# Side-chain changes in a minibinder against a UspA domain protein

The target is a UspA domain-containing protein from Desulfobacterales, a member of the universal stress protein family. The sequence used may represent one domain of it.

Target sequence: MDKGDQKMEQKIKNMAVALDFSEYSQSILDYAVHLARRTGSGISVIHIINKKAIDCVKRQFEMDHLEYFPYADYVAREKKRCASKMEALIKNSRADDTHFQTIIKDGVPSVEILKFLKEGETDFMVIGQKGRSDLPDFLTGGVCEKVFRHSPVPVLSLRLPKQ

The starting design is an 89-residue minibinder: DDDDDKTILRLKLPYDDDDDDDDRSSFIIILVIDPDNVFLKIFKRKNPDDDDEDVGVYVKVNVKKEDAFPLIDRVTFSVLRYLEEKRAK

Co-folded model of the target and the binder:
Amino acid sequence: MDKGDQKMEQKIKNMAVALDFSEYSQSILDYAVHLARRTGSGISVIHIINKKAIDCVKRQFEMDHLEYFPYADYVAREKKRCASKMEALIKNSRADDTHFQTIIKDGVPSVEILKFLKEGETDFMVIGQKGRSDLPDFLTGGVCEKVFRHSPVPVLSLRLPKQ
Amino acid sequence: DDDDDKTILRLKLPYDDDDDDDDRSSFIIILVIDPDNVFLKIFKRKNPDDDDEDVGVYVKVNVKKEDAFPLIDRVTFSVLRYLEEKRAK
Repeated sequence: MDKGDQKMEQKIKNMAVALDFSEYSQSILDYAVHLARRTGSGISVIHIINKKAIDCVKRQFEMDHLEYFPYADYVAREKKRCASKMEALIKNSRADDTHFQTIIKDGVPSVEILKFLKEGETDFMVIGQKGRSDLPDFLTGGVCEKVFRHSPVPVLSLRLPKQ
Repeated sequence: DDDDDKTILRLKLPYDDDDDDDDRSSFIIILVIDPDNVFLKIFKRKNPDDDDEDVGVYVKVNVKKEDAFPLIDRVTFSVLRYLEEKRAK
């Protein structure tokens, strides 16, 4: 750790955490914070607005005889709504000593998560392995499995019991 | 209903072993914790899309429920420390 020749190289410098705003999101984030405190790393908290959900809204809009779906405006509003939810989760984690970056994209969840990991800024990934709840979530077993199998960085997949 | 009471930790370490012909290999550690037991599986997966070539061991270890979560922490932090040491080189 205190090798002078390699002082500027950080080992686990940034962790990524994918969240879907389900009932499990807070516990997954809390565990990532637990890890980050011991490693001194920052956390990139990522959420993907599912393209399938956007496409459903677009189809409904176009069935109402409108010539134009304002895709960019819709996505911008959804990103702001999701950012507010993300800030609430981060505040609830009470991690004043941890640096957070919030990342909200639209697309196919597994594809966008893997693309983010390939960009080379992430050293470690934490993702929830989630059981079915009453609400749809964007981190289904299929998304988690694809990320786990294909991630270019080490991955921790967690399934925690309900409280 | 059996999945609701379990804690599952899966760690994947993608490994670009320059000595191996396959750079897609990874080490996978799976802990499944139920009220009475911890099941540990450690294996190497050569192809992320194909489970047929998985090579490893499966061990069932009796662990008291109160010891299960500390075990998760020890495994996770041991892996993180290993990664930090490997990246420092």

The site comprises a target strand running from Val155 to Arg159, the neighbouring Phe124, and two helical stretches, Tyr31 to Thr39 and Glu145 to His150. The binder's first strand lies along the target strand, while its helix faces the Tyr31 stretch.

Each round is compared with the incumbent, the best design so far. All structures and outcomes are computed, and none has been confirmed by experiment.

## 1. R10D

R10D seems to diminish affinity severely. Arg10, on the binder's first strand, forms a salt bridge with target Glu145, rests against Phe148 and Ser157, and hydrogen-bonds to Ser157 through its backbone. With aspartate, the binder can no longer be placed reliably. A plausible reason is that a short, negative side chain replaces a long, positive one beside a glutamate.

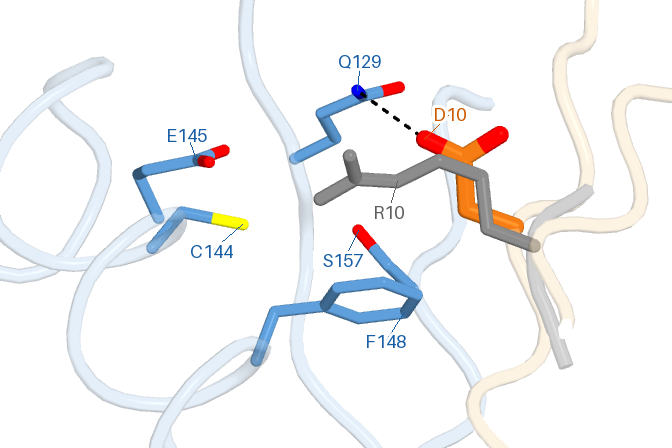
R10D near target Glu145, Phe148 and Ser157, with the old side chain in gray, the new one in orange and target residues in blue. Throughout, dashed lines are the polar contacts of just the one model drawn; the text counts only contacts that most of the models share.

## 2. R10D+L11I

Given R10D+L11I, predicted binding drops steeply. Binder Leu11 ordinarily lies against target Phe124 and Leu156, but this variant has no dependable binding geometry in which to examine its replacement. R10D alone is enough for such a loss, so the round shows only that isoleucine does not compensate.

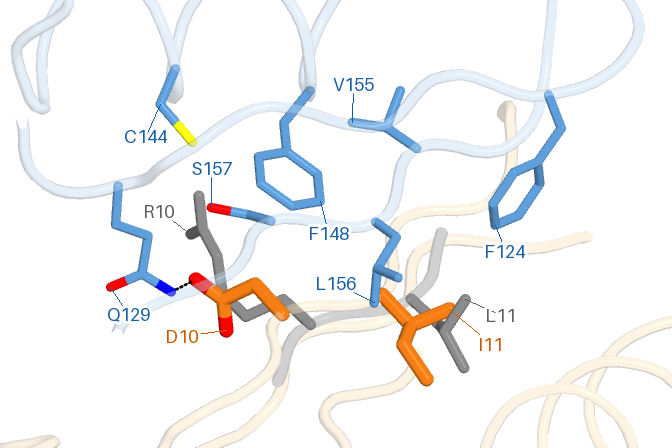
R10D+L11I near target Phe124, Phe148, Leu156 and Ser157.

## 3. R87L

R87L can be regarded as neutral for predicted binding. Arg87, just beyond the binder's helix, forms a salt bridge with target Asp123. Leucine gives this up and only grazes Asp123 and target residues 10 to 12. Elsewhere, binder Asp4 gains a salt bridge with target Lys130. The Arg87 pairing appears dispensable, perhaps because water competes well for charges at the rim of an interface. The incumbent stands.

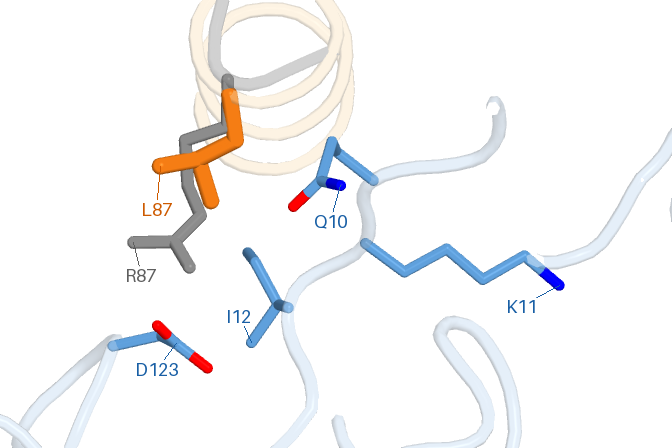
R87L near target Gln10, Lys11, Ile12 and Asp123.

## 4. R10D+T76V

With R10D+T76V in place, the binder is predicted to fall far short of the incumbent. Thr76, on the binder's helix, touches target Leu35, a hydrophobic neighbour that valine might suit. The modelled complex is too uncertain to show whether it does, and the loss of Arg10 probably masks any effect.

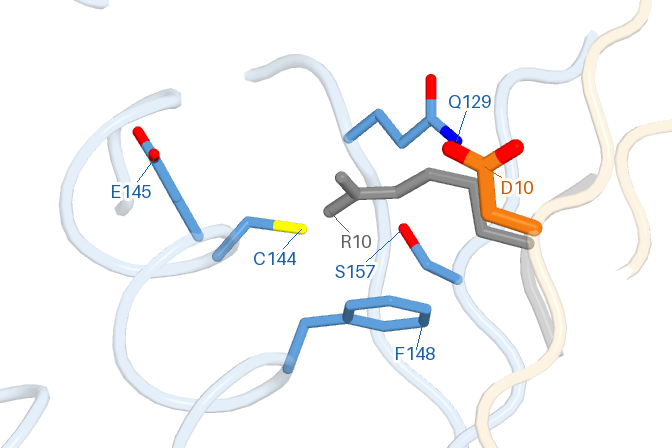
R10D near target Glu145, Phe148 and Ser157.

## 5. E85D

For E85D, the predicted outcome is essentially unchanged affinity. Neither glutamate nor the shorter aspartate makes a lasting contact with the target from this position on the binder's helix. The Asp4 bridge to target Lys130 reappears, and binder Ile8 meets target Gln129, but these distant additions bring no evident benefit and the change is not kept.

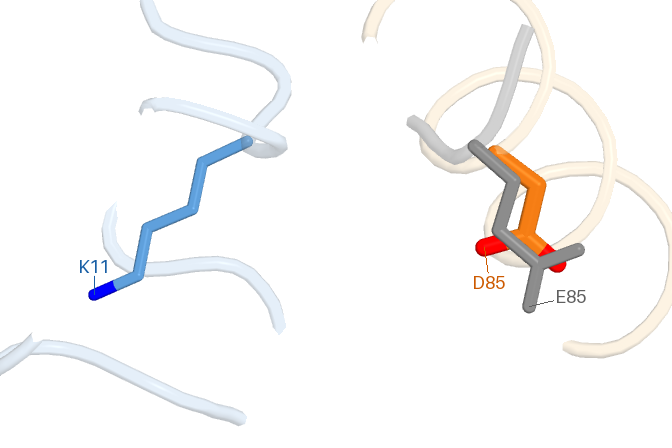
E85D near target Lys11.

## 6. E85Y+A88D

When E85Y+A88D is applied, binding should persist at about the same strength. Tyrosine at binder position 85 finds no stable partner despite its bulk, and Asp88 loses the faint contact that alanine had with target Gln6. The additions at binder Asp4 and Ile8 recur, suggesting that they are not specific to these substitutions. This end of the binder seems to contribute little, and the incumbent remains.

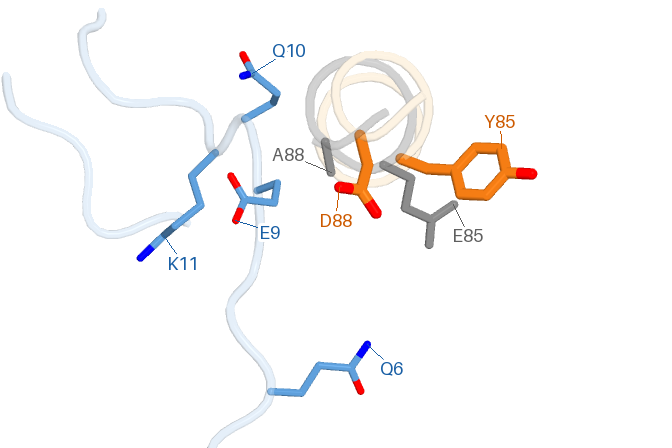
E85Y+A88D near target Gln6, Glu9, Gln10 and Lys11.

## 7. I8P

I8P seems to diminish affinity drastically, leaving the binder's position unresolved. Ile8, on the binder's first strand, rests against target Arg159 and shares a backbone hydrogen bond with it. Proline lacks an amide hydrogen and constrains the backbone, so it probably disrupts the pairing between the two strands.

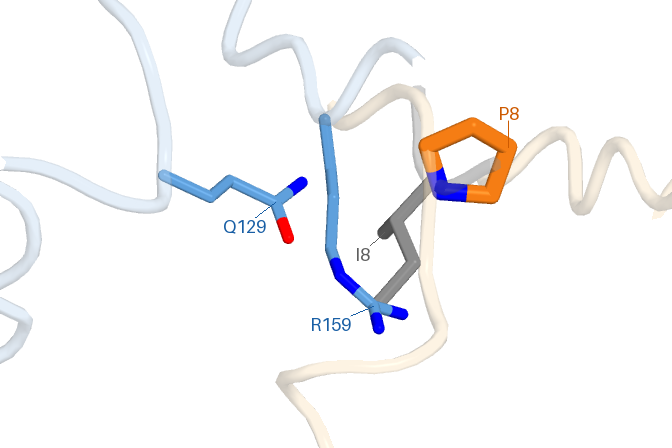
I8P near target Gln129 and Arg159.

## 8. I72H

Given I72H, modelled binding stays roughly level. Ile72, on the binder's helix, only brushes target Tyr31, whereas the histidine ring settles against it. Binder Asp4 also pairs with target Lys130 and Lys162, and Ile8 again reaches Gln129. These additional contacts do not yield a better design, and the change is set aside.

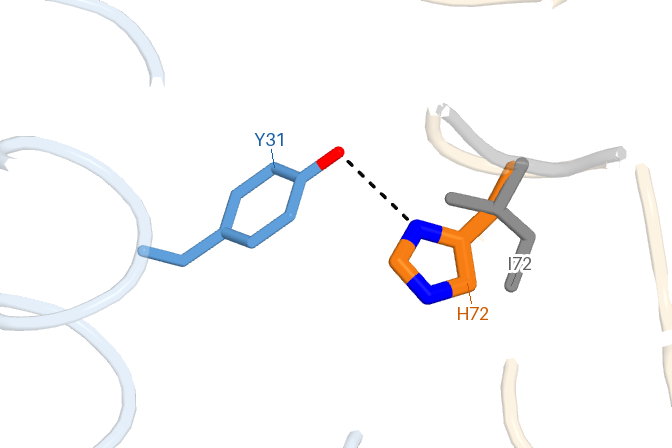
I72H near target Tyr31.

## 9. L13R+R45A

L13R+R45A amounts to a major downgrade in predicted binding, with no trustworthy arrangement of the complex. Leu13, on the binder's first strand, lies against target Pro154, while Arg45, on its third strand, sits close to the like-charged target Arg149. Alanine should relieve that repulsion, so burying a charge beside Pro154 is the more obvious suspect. Arg45 could also support the binder's fold, however, and neither change is tested alone.

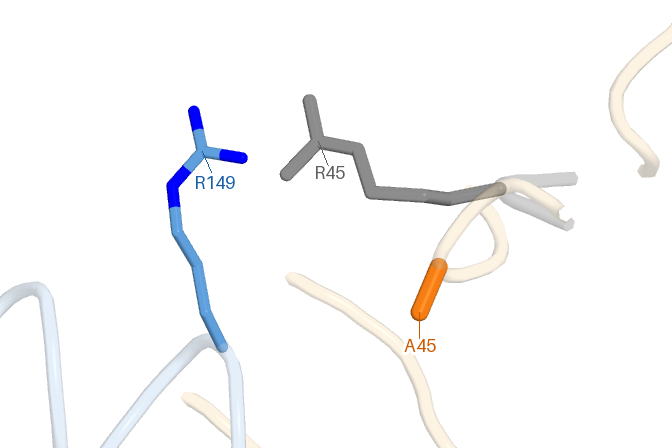
R45A near target Arg149, with the variant superimposed on the earlier design's pose.

## 10. R10V+I28V

With R10V+I28V in place, the binder is expected to underperform the incumbent by a wide margin, and its placement becomes uncertain. Both Arg10 and Ile28, on the binder's second strand, contact target Phe148. The valines shorten both side chains and remove the partner of target Glu145. Valine suits strands and carries no charge, so this loss needs no added repulsion, although the two changes cannot be separated.

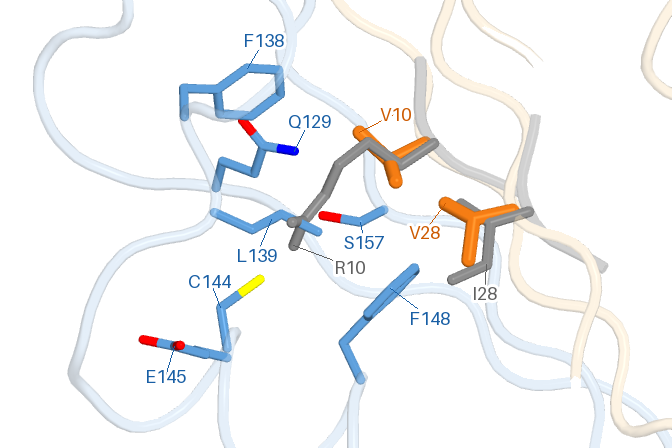
R10V+I28V near target Glu145, Phe148 and Ser157.

## 11. R10N

For R10N, the prediction is a large loss of affinity, again without a well-defined complex. Asparagine resembles aspartate in size but is neutral, so repulsion from target Glu145 cannot be the whole explanation at binder position 10. Every replacement tried lacks arginine's positive charge and its reach across target Phe148, and either or both may be required.

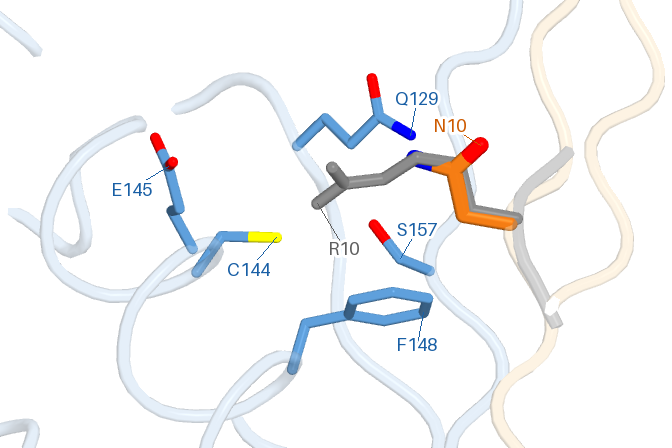
R10N near target Glu145, Phe148 and Ser157.

## 12. L11M+E85A

When L11M+E85A is applied, binding should remain about as strong. Binder Met11 retains leucine's contact with target Leu156 but loses that with Phe124. Ala85 has no persistent partner, and binder Ile8 once more meets target Gln129. Position 11 apparently tolerates a different hydrophobic shape, though the incumbent is not displaced.

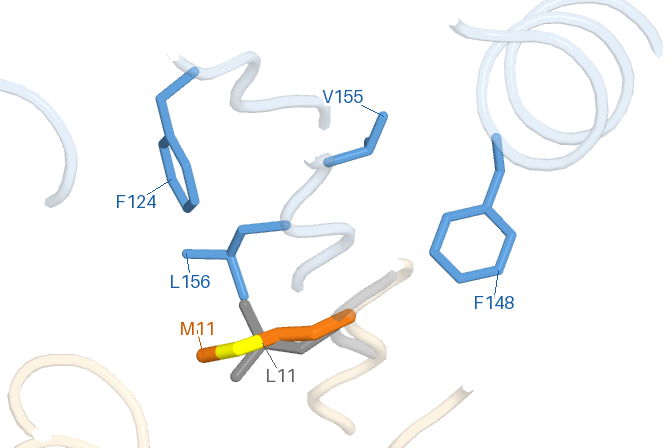
L11M near target Phe124, Phe148, Val155 and Leu156.

## 13. D3K

D3K seems to leave affinity intact. Asp3, in the binder's N-terminal loop, makes only glancing contact with target Arg159, and Lys3 forms a hydrogen bond to it involving the backbone. The indifference to charge reversal suggests that this side chain matters little. The starting design is still the incumbent.

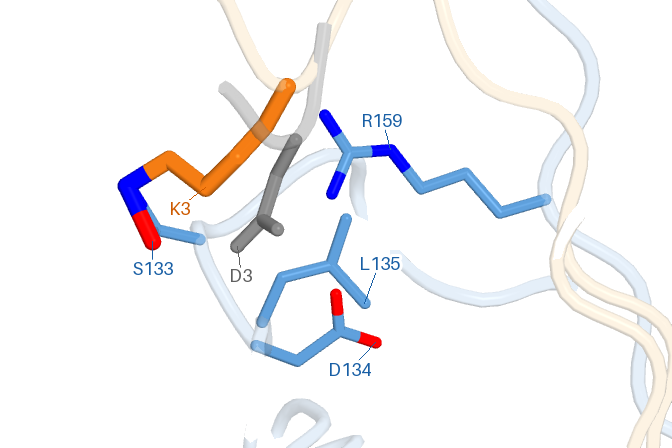
D3K near target Ser133, Asp134, Leu135 and Arg159.

## 14. L11I

Given L11I, predicted binding rises, and the variant becomes the incumbent. Binder Ile11 keeps the contact with target Leu156 and loses that with Phe124. Methionine does the same without benefit in round 12, so the local contacts do not explain the gain. Isoleucine is β-branched and favours strand geometry, which may steady the pairing with the target. Consistent with a slightly altered fit, binder Lys12 now rests against target Arg149, and Thr76 reaches target Leu156.

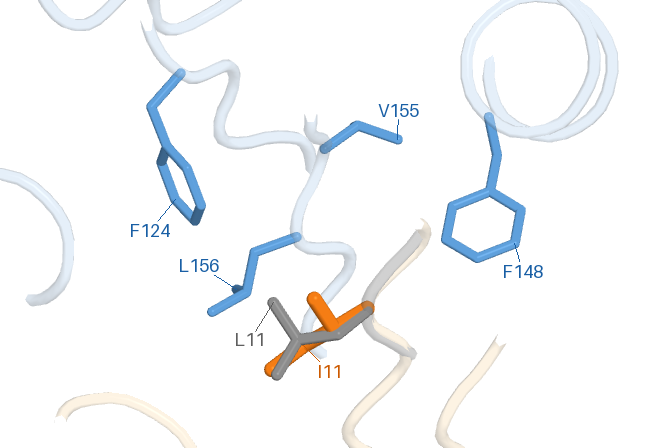
L11I near target Phe124, Phe148, Val155 and Leu156.

## 15. K12R+F69I

K12R+F69I is an upgrade to predicted binding, and both changes join L11I in the incumbent. Lys12, on the binder's first strand, hydrogen-bonds to the backbone of target Phe148, Arg149 and Ser151 at the end of a helix. Arginine keeps the bonds to Arg149 and Ser151, still lies against Phe148 and Arg149, and preserves the backbone pairing with Val155. It loses the bond to Phe148 and the packing against Val155, but its broad guanidinium group may suit the exposed carbonyls.

Phe69, on the binder's helix, touches target Tyr31 in the starting design, but it has no steady partner after round 14, and neither does Ile69. Elsewhere, binder Asp50 gains a backbone hydrogen bond to target Arg149, and Ile72 settles against Tyr31. Neither change can be credited individually.

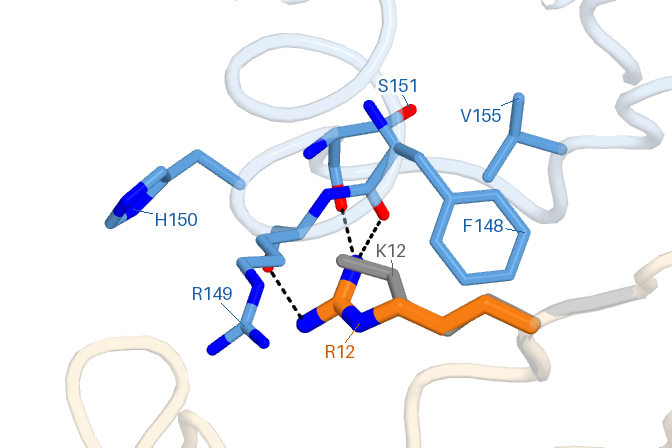
K12R near target Phe148, Arg149, His150, Ser151 and Val155.

## 16. R10D

With R10D in place, the binder is predicted to bind far more weakly than the incumbent. Binder Arg10 still bridges to target Glu145, lies against Phe148 and pairs with the Ser157 backbone. Aspartate again leaves no credible binding arrangement, so the accumulated gains do not appear to make arginine dispensable.

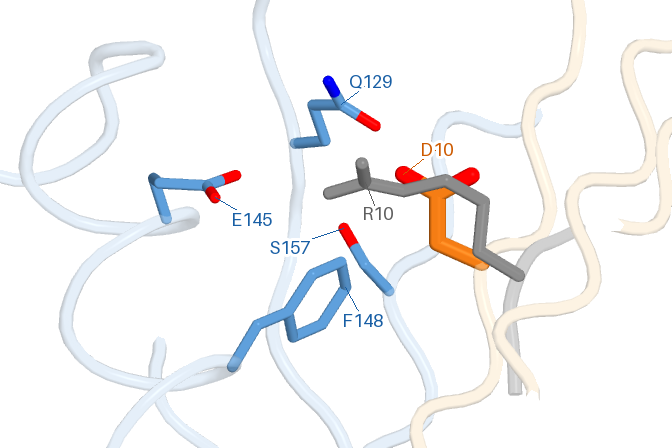
R10D near target Gln129, Glu145, Phe148 and Ser157.

## What the target favours

The best design carries L11I+K12R+F69I. It has a confidently modelled interface and is predicted to bind far better than the starting design.

Final sequence: DDDDDKTILRIRLPYDDDDDDDDRSSFIIILVIDPDNVFLKIFKRKNPDDDDEDVGVYVKVNVKKEDAIPLIDRVTFSVLRYLEEKRAK

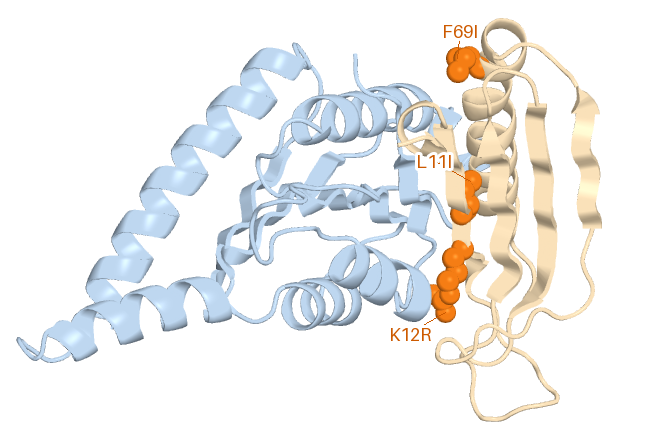
The final complex, with the target in pale blue, the binder in pale orange and side chains that differ from the start as orange spheres.

The predictions favour an unbroken strand pairing, in which binder positions 8, 10 and 12 hydrogen-bond to the backbone of target Arg159, Ser157 and Val155. Position 10 calls for arginine, which reaches target Glu145 and Phe148. Position 11 takes a hydrophobic residue against target Leu156, with isoleucine the best of those tried. Position 12 suits a long, positive hydrogen-bond donor at the end of the target helix, although arginine's advantage is seen only together with F69I.

On the binder's helix, Phe77, Leu80 and Leu83 cover a patch that includes target Ile12, Leu35 and Phe124, and Asp73 hydrogen-bonds to Tyr31 and His34. Binder residues 48 to 51 engage target Arg149 and His150. These contacts persist from start to finish, but their importance is untested.

Changes at binder positions 3, 72, 85, 87 and 88 make little predicted difference. The predictions argue against proline at position 8, short side chains lacking positive charge at position 10 and, less certainly, a charge in place of Leu13 beside target Pro154.